# Side-chain replacements in a minibinder against a DUF1801 domain-containing protein from *Chitinophaga*

Target, DUF1801 domain-containing protein: MANKIDEFVTKLKHPLKAEIEEAIKIIRGASNDLDEDVKWGGPSFDYKEPMATMNPRITDYVVFIFHKGELIKDKSGLLEPAPKGKAYLKLHSMKEIKDNKMNIQNIVKTWIKIMNA

Starting binder: MSEKKLSREELLRRLKEVFKEVEEEYGVDIVDYAEDVVIEVEFLFGPKGGLSTLSLIEQVLFFALMDEEDVTEEIAERLAEKVRELKKELSQ

In silico complex, binder last:
């Protein structure tokens, strides 16, 4: 069964496509309860509210914006502050992505915890 | 070989002109978001010269505007078209 993110990624032309696929797999692996979509031309993950959207137009690294990232008190330091209460997750290499699997998954689980509070 | 350097102030002025054109076309109030786009480029890539910043705006535009309630995807696409035209004009 195809989903919208998988269809998008299948057609994606991006120098970091393999890295994007791995990051999506890691985010997916954090919870079975995420809603997946493609919004604003990028993979999007929701849990009760919008959580994160990837910007495939940026080719220097894999980047997700966490729409209310200021709420996620991320001890790993992966979330960088962005304007207006958002935060960036910037992932520059396959090594960085795999080395931070648990940190990325903890960010997702923290969002879910916040939304369930 | 080298792109013409624009000051950040002059880039912002030119970008506000683009936003104003789209604002008038769609009957919305968006011109002040032009600075938000420049700021977003700087957060994502660090401070750049004016033409370098302009070259990155198309990539960033949607991140900068996607959470603004009065900006639709259609308006953002129209802005992207105008930014591409400006980039071509200033590059030659």
């Amino acid at each position: 069964m195809a989903n919208k993110i998988d269809e998008f990624v299948t057609k994606l032309k991006h120098p970091l496509k393999a890295e994007i696929e791995e990051a999506i797999k890691i985010i997916r692996g954090a919870s079975n309860d995420l809603d997946e979509d493609v919004k604003w031309g990028g993979p999007s993950f929701d849990y009760k509210e919008p959580m994160a959207t990837m910007n495939p137009r940026i080719t220097d690294y894999v980047v997700f914006i966490f729409h209310k990232g200021e709420l996620i008190k991320d001890k790993s330091g992966l979330l960088e502050p962005a304007p207006k209460g958002k935060a960036y997750l910037k992932l520059h290499s396959m090594k960085e992505i795999k080395d931070n699997k648990m940190n990325i998954q903890n960010i997702v689980k923290t969002w879910i915890k916040i939304m369930n509070a | 070989m080298s792109e013409k350097k624009l000051s950040r102030e002059e880039l912002l002025r030119r970008l506000k002109e683009v936003f104003k054109e789209v604002e008038e076309e769609y009957g919305v109030d968006i011109v002040d978001y032009a600075e938000d786009v420049v700021i977003e480029v700087e957060f994502l890539f660090g401070p750049k010269g004016g033409l370098s910043t302009l070259s990155l705006i198309e990539q960033v535009l949607f991140f900068a505007l996607m959470d603004e309630e009065d900006v639709t995807e259609e308006i953002a696409e129209r802005l992207a078209e105008k930014v591409r035209e400006l980039k071509k004009e200033l590059s030659q």

Every structure and binding effect described here was computed; none of these binders was made or measured.

## V60M + A76V

The starting design served as the first parent, the running best against which each step was compared. Binder Val60, on helix 3, made only marginal contact with target Asn55 and Ile58. Binder Ala76, on helix 4, lay against target Trp40. The V60M + A76V mutation was predicted to compromise affinity for the target, and the parent was kept. Met60 reached target Tyr88 and Val76 stayed on Trp40, while binder Gln59 lost its contact with target Arg57. These modest shifts do not clearly explain the result.

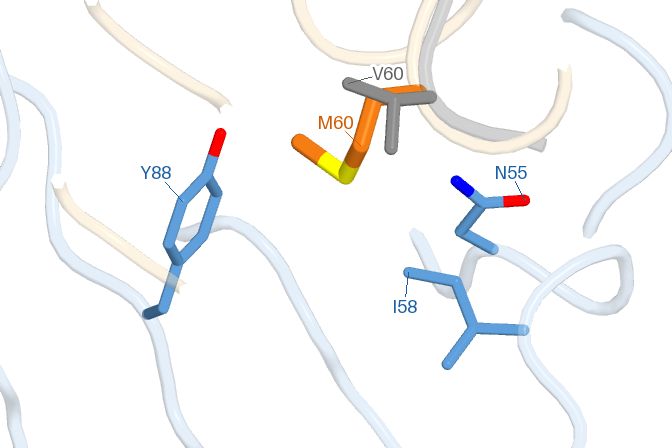
Close-up of V60M, with the old side chain in gray, the new one in orange and target Asn55, Ile58 and Tyr88 in blue. The close-ups each come from a single predicted structure, whose polar contacts are dashed; only those that persist from model to model count as bonds in the text.

## F62A + M66F

Both residues sat on binder helix 3. Phe62 covered target Trp40 and Arg57, and Met66 touched Trp40, Thr53 and His67. With F62A + M66F introduced into the binder, binding to the target was expected to weaken severely, so neither replacement was retained. Ala62 kept only Trp40; Phe66 gave up Thr53 and met Lys39 instead. The small alanine probably left part of the surface under Phe62 uncovered, although the pair does not separate the two effects.

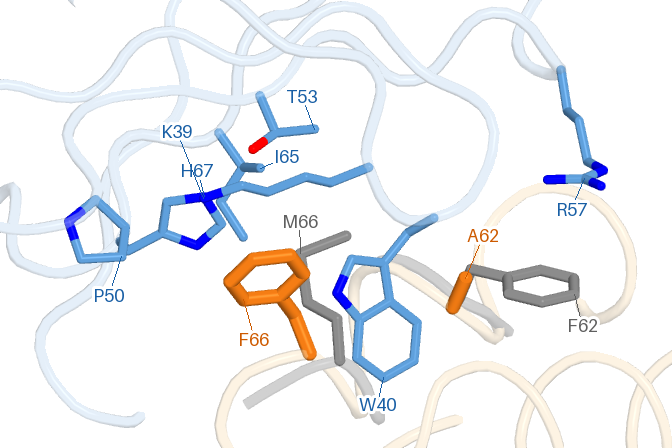
Close-up of F62A + M66F, with target Trp40, Thr53, Arg57 and His67 among the residues drawn.

## F43Y + D67A

Binder Phe43, on helix 2, packed against target Ala82, Pro83 and Tyr88, and its backbone hydrogen-bonded to Lys90. Binder Asp67, in the loop after helix 3, hydrogen-bonded to target His67. F43Y + D67A, applied to this binder, yielded a looser predicted binder, and the parent stood. Tyr43 added a side-chain hydrogen bond to the backbone of target Pro81 but lost the backbone bond to Lys90. Ala67 held no steady contact. Alanine's side chain cannot hydrogen-bond, which may have contributed to the loss.

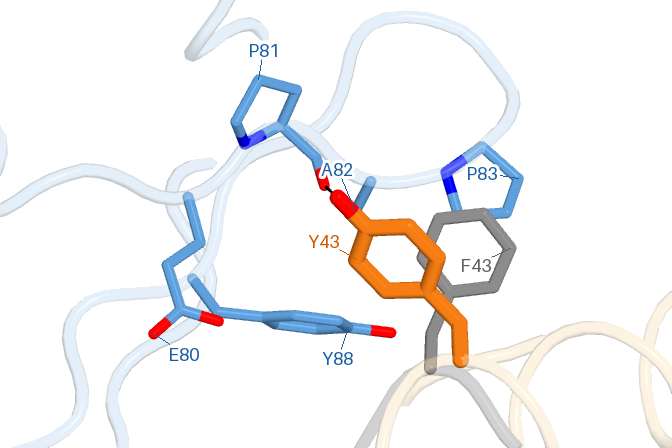
Close-up of F43Y, with target Glu80, Pro81, Ala82, Pro83 and Tyr88 drawn.

## L44Y + A64I

Binder Leu44, on helix 2, rested on target Tyr88, and its backbone hydrogen-bonded to Tyr61 and Lys90. Binder Ala64, on helix 3, only grazed target Lys86. The L44Y + A64I mutation was predicted to spare affinity for the target, leaving it about the same; the parent was not changed. Tyr44 spread over target Ala82, Pro83 and Tyr88 and lost the backbone bond to Tyr61, while Ile64 remained marginal. Binder Phe43 lost Ala82 and Pro83, so the larger side chain at 44 may simply have taken over its surface.

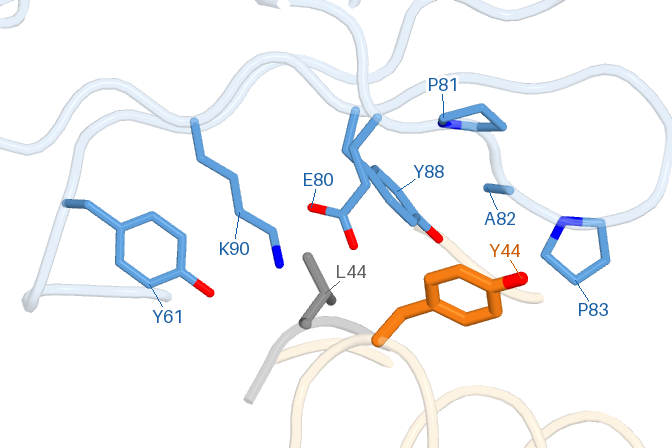
Close-up of L44Y, with target Tyr61, Ala82, Pro83, Tyr88 and Lys90 among the residues drawn.

## F43M + Q59N

Phe43 still had the contacts described above. Binder Gln59, on helix 3, touched target Arg57 and Ile58, and its backbone hydrogen-bonded to Asn55. With F43M + Q59N introduced, binding to the target was expected to improve, and both replacements were carried forward in a new parent. Met43 kept Pro83, Tyr88 and the backbone bond to Lys90 but released Ala82. Asn59 kept Asn55 and Arg57 but released Ile58. Since direct contacts were lost at both positions, they do not explain the gain.

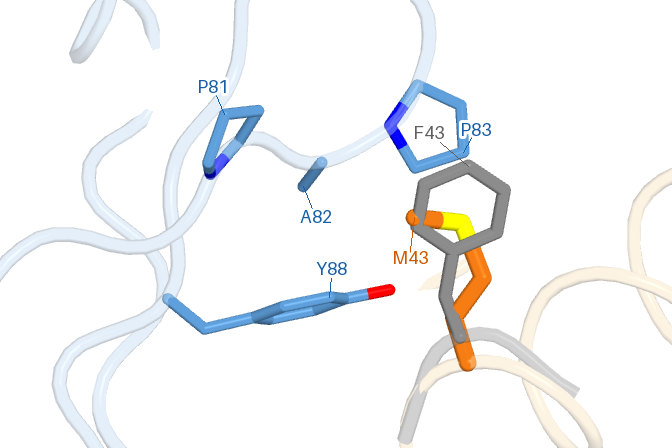
Close-up of F43M, with target Pro81, Ala82, Pro83 and Tyr88 drawn.

## L44E + L65K

In the new parent, Leu44 packed against target Tyr88 and its backbone hydrogen-bonded to Tyr61. Binder Leu65, on helix 3, was only marginally near target Trp40. L44E + L65K, applied to this binder, yielded a much looser predicted binder, and the parent was kept. The model did not place either new side chain reliably, so no contacts can be read. Both replacements put charge where a nonpolar side chain had been, which may have been unfavorable for at least one of them.

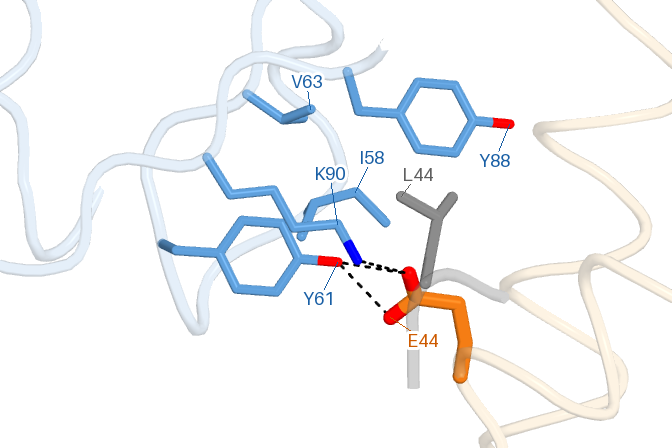
Close-up of L44E, with target Ile58, Tyr61, Val63, Tyr88 and Lys90 drawn.

## L44E + N59D

The same glutamate was now paired with a replacement at binder Asn59, which touched target Arg57 and hydrogen-bonded through its backbone to Asn55. The L44E + N59D mutation was predicted to spare affinity, with little change either way, and the parent remained in place. Glu44 hydrogen-bonded to target Tyr61 and formed a salt bridge with Lys90, a pairing of opposite charges that probably offset the lost leucine. Asp59 kept Asn55 but not Arg57. Because L44E was tolerated here, suspicion for the previous step's loss shifts toward L65K.

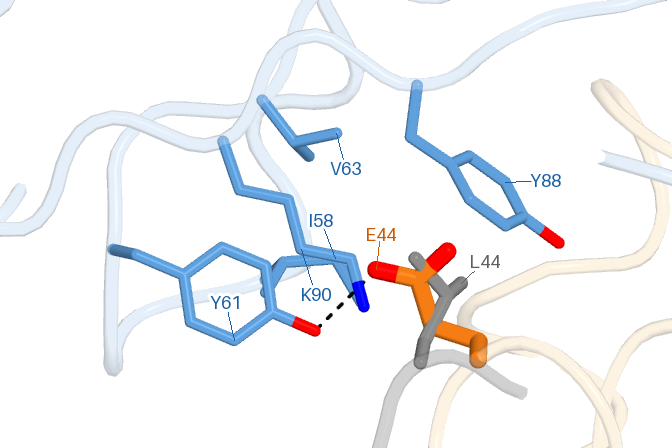
Close-up of L44E in this second pairing, with target Ile58, Tyr61, Val63, Tyr88 and Lys90 drawn.

## F45A + E77Q

Binder Phe45, on helix 2, touched target Ile58 and Asp60. Binder Glu77, on helix 4, came only marginally near target Arg57. With F45A + E77Q introduced, binding to the target was expected to weaken, and the parent was retained. Neither new side chain held a steady contact, although binder Glu40 gained a salt bridge with target Lys86. Removing a negative charge near Arg57 may have contributed, but the pair leaves the cause open.

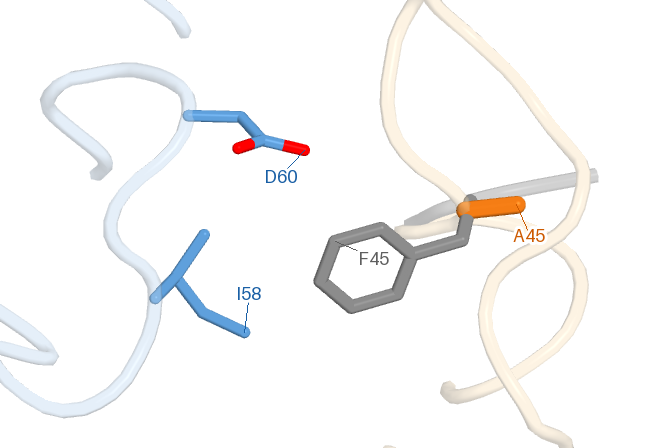
Close-up of F45A, with target Ile58 and Asp60 drawn.

## N59D + L65F

Asn59 and Leu65 had the same contacts as before: Asn55 and Arg57 for the first, a marginal approach to Trp40 for the second. N59D + L65F, applied to this binder, yielded a predicted binder about equivalent to the parent, which was left unchanged. Asp59 kept both contacts and added a salt bridge with target Arg57; Phe65 stayed marginal. The favorable charge pairing was perhaps balanced by losses elsewhere, including the contact of binder Met43 with target Pro83.

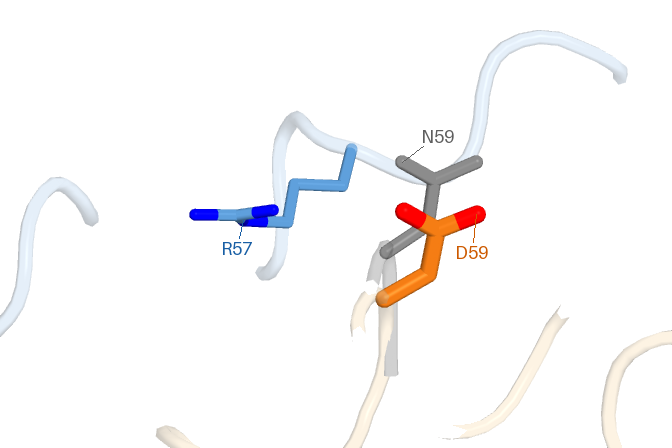
Close-up of N59D, with target Arg57 drawn.

## M43I + L44M

Met43 packed against target Pro83 and Tyr88, with a backbone hydrogen bond to Lys90. Leu44 lay on Tyr88, with a backbone bond to Tyr61. The M43I + L44M mutation was predicted to leave affinity for the target nearly untouched, and the parent stayed as it was. Ile43 kept Pro83 and Tyr88, and Met44 touched Ile58 and Tyr88, but both backbone bonds disappeared. The new side chains were also nonpolar and of similar size, which probably preserved most of the packing.

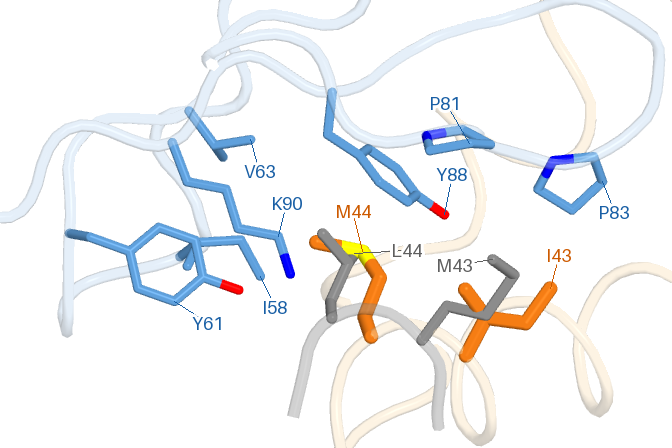
Close-up of M43I + L44M, with target Ile58, Tyr61, Pro83, Tyr88 and Lys90 among the residues drawn.

## M66F + E68M

Met66 touched target Trp40, Thr53 and His67, and binder Glu68, in the loop after helix 3, formed a salt bridge with target Lys84. With M66F + E68M introduced, binding to the target was expected to weaken, so the parent was kept. Phe66 again exchanged Thr53 for Lys39. Met68 still packed against Lys84, but an uncharged side chain cannot form a salt bridge, a likely part of the cost. Binder Asp67 also lost its hydrogen bond to target His67.

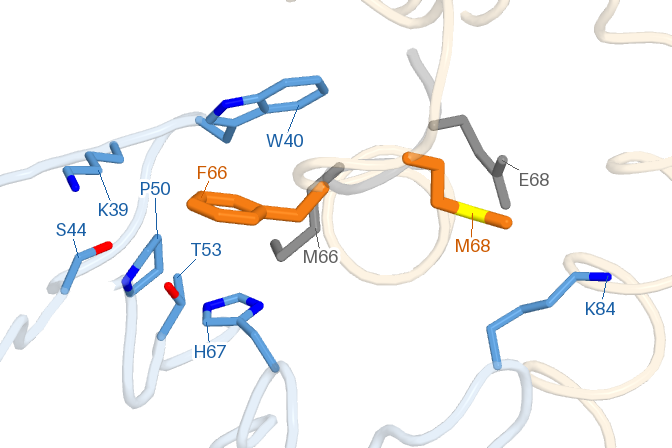
Close-up of M66F + E68M, with target Lys39, Trp40, Thr53, His67 and Lys84 among the residues drawn.

## L44Y + F62E

Leu44 lay on target Tyr88, with its backbone bonded to Tyr61, and Phe62 covered Trp40 and Arg57. L44Y + F62E, applied to this binder, yielded a predicted binder roughly equal to the parent, and neither replacement was adopted. Tyr44 hydrogen-bonded to target Asn55 and spread over Ile58, Tyr61, Val63 and Tyr88. Glu62 kept Trp40 and gained a salt bridge with Arg57; that opposite-charge pairing probably helped to compensate for the lost aromatic ring.

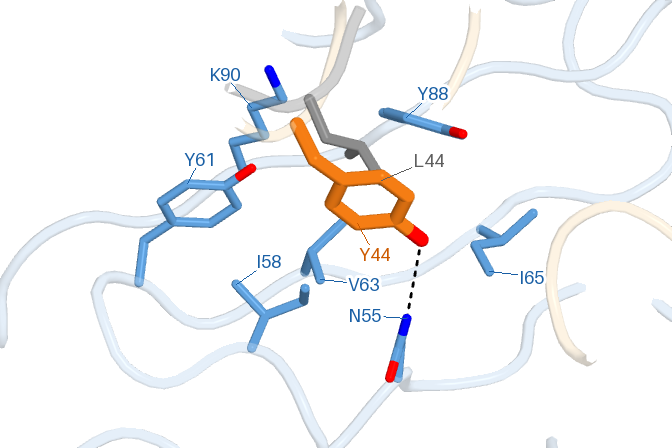
Close-up of L44Y, with target Asn55, Ile58, Tyr61, Val63 and Tyr88 among the residues drawn.

## Y33R + A64L

Binder Tyr33, on helix 2, came marginally near target Lys84, and Ala64 marginally near Lys86. The Y33R + A64L mutation was predicted to compromise affinity for the target severely, and the parent was retained. Arg33 packed against Lys84, placing two positive charges close together, and binder Asp36 lost its salt bridge with that same lysine. Repulsion between like charges is the likeliest reason. Leu64 only grazed Lys86 and Tyr88.

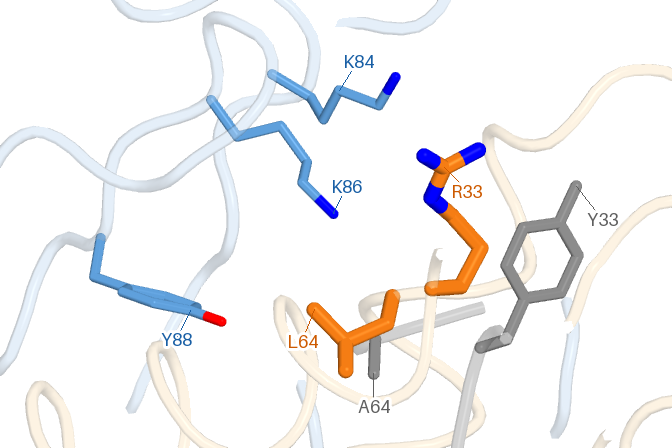
Close-up of Y33R + A64L, with target Lys84, Lys86 and Tyr88 drawn.

## M43S + M66D

Met43 packed against target Pro83 and Tyr88, and Met66 against Trp40, Thr53 and His67. With M43S + M66D introduced, binding to the target was expected to weaken greatly, and the parent stood. Ser43 kept Tyr88 and the backbone bond to Lys90 but lost Pro83; Asp66 kept only Trp40. Two smaller, polar side chains had replaced nonpolar ones, probably at the expense of packing, though the share of each is unknown.

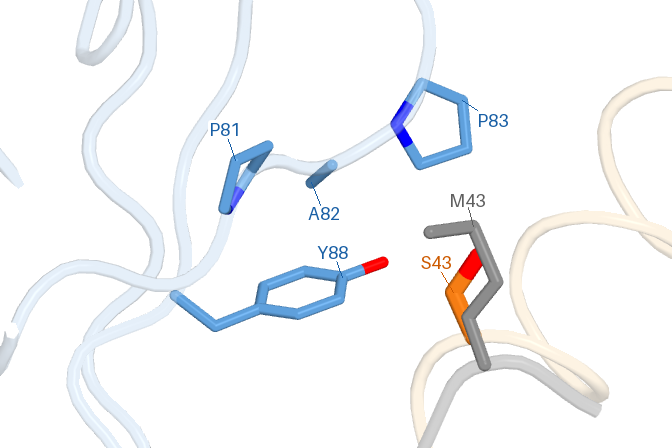
Close-up of M43S, with target Pro81, Ala82, Pro83 and Tyr88 drawn.

## E40F + V60A

Binder Glu40, on helix 2, touched and hydrogen-bonded to target Tyr88, while Val60 was marginal to Asn55 and Ile58. E40F + V60A, applied to this binder, yielded a looser predicted binder, and the parent was not replaced. Phe40 packed against target Ile65, Pro83 and Lys86, and Ala60 remained marginal. Binder Met43 lost both Tyr88 and its backbone bond to Lys90. Phenylalanine also lacks the charge that could suit nearby Lys86, a possible reason for the loss.

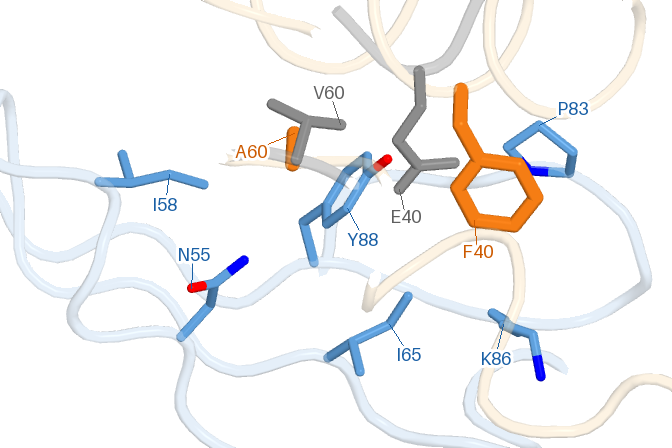
Close-up of E40F + V60A, with target Asn55, Ile58, Pro83, Lys86 and Tyr88 among the residues drawn.

## S52F + F63Y

Binder Ser52, on helix 3, had no steady contact with the target. Phe63, on the same helix, packed against target Met54, Asn55, Val63, Phe64 and Ile65. The S52F + F63Y mutation was predicted to boost affinity for the target, and both replacements entered the new parent. Phe52 still touched nothing. Tyr63 moved onto target Thr53, Asn55, Pro56 and Arg57, and its side chain hydrogen-bonded to the backbone of Trp40. That bond, unavailable to phenylalanine, is a plausible source of the gain, though F63Y was not tested alone.

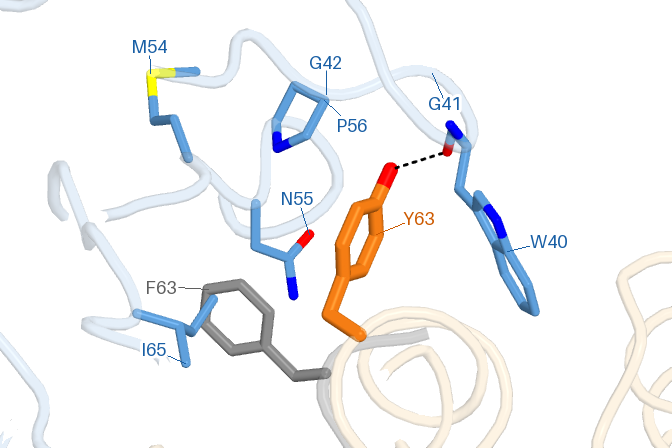
Close-up of F63Y, with target Trp40, Met54, Asn55, Pro56 and Ile65 among the residues drawn.

## E40Y + Y63I

In this parent, Glu40 touched target Pro83 and Tyr88, hydrogen-bonded to Tyr88 and formed a salt bridge with Lys86. Tyr63 had the contacts just described. With E40Y + Y63I introduced, binding to the target was expected to weaken, and the parent was kept. Tyr40 touched only target Ala82 and Pro83, and Ile63 only Asn55 and Ile65. The lost salt bridge and hydrogen bonds probably mattered, without showing which position cost more.

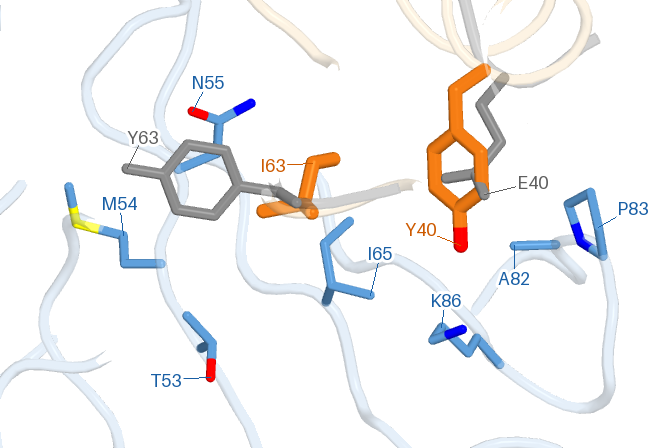
Close-up of E40Y + Y63I, with target Thr53, Asn55, Ile65, Pro83 and Lys86 among the residues drawn.

## D36Q + F45N

Binder Asp36, on helix 2, formed a salt bridge with target Lys84, and Phe45 packed against Ile58. D36Q + F45N, applied to this binder, yielded a tighter predicted binder, and both replacements were carried forward. Gln36 hydrogen-bonded to Lys84 and packed against it, while Asn45 had no steady contact. Binder Asn59 regained target Arg57, and Met66 gained Lys39. With a salt bridge and a nonpolar contact both given up, the contacts do not settle why the pair was favored.

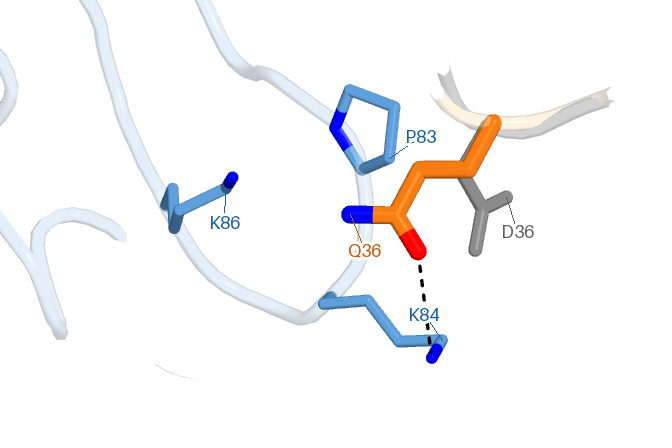
Close-up of D36Q, with target Pro83, Lys84 and Lys86 drawn.

## The final design

This last parent was the best design overall, and it was predicted to bind far more tightly than the starting one. It carried D36Q, F43M, F45N, S52F, Q59N and F63Y.

Final binder: MSEKKLSREELLRRLKEVFKEVEEEYGVDIVDYAEQVVIEVEMLNGPKGGLFTLSLIENVLFYALMDEEDVTEEIAERLAEKVRELKKELSQ

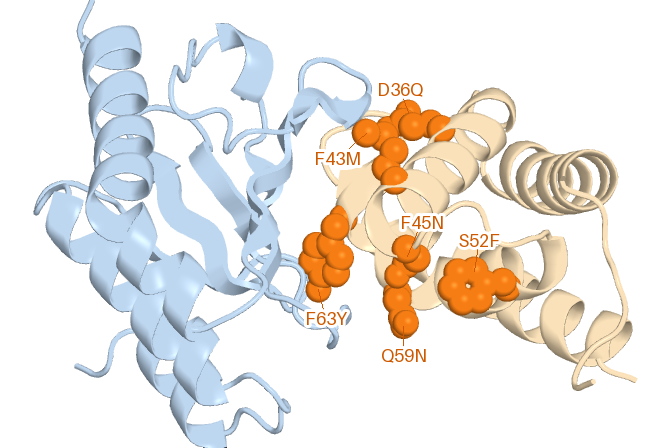
The whole final complex, with the target in pale blue, the binder in pale orange and the side chains that differ from the start as orange spheres.

## What this target wants from a binder

The predictions favor a binder that combines nonpolar packing with well-placed negative or polar groups. On helix 2, position 43 favored a medium-sized nonpolar side chain against target Pro83 and Tyr88: methionine arrived in a favored pair and isoleucine was tolerated, whereas tyrosine and serine appeared in losing pairs. Position 44 was permissive, accepting leucine, methionine, tyrosine and, in one of two pairings, glutamate. Glutamate at 40 suited target Lys86 and Tyr88; both aromatic replacements there came in losing pairs.

On helix 3, tyrosine at 63 was favored for its bond to the backbone of target Trp40, and methionine at 66 is best kept, since every pair that changed it lost. Position 62 can cover Trp40 and Arg57 with phenylalanine or, apparently, glutamate. Asparagine at 59 was favored and aspartate tolerated.

Target Lys84 favors partners that can pair or hydrogen-bond with it, such as glutamate at 68 and aspartate or glutamine at 36. Positive charge is best avoided near it, as at position 33, and lysine at 65 is also suspect. Position 45 remains unclear: alanine fell in a losing pair and asparagine in a favored one, and neither held a steady contact. Because replacements were made in pairs, most of these lessons are leads to be tested singly.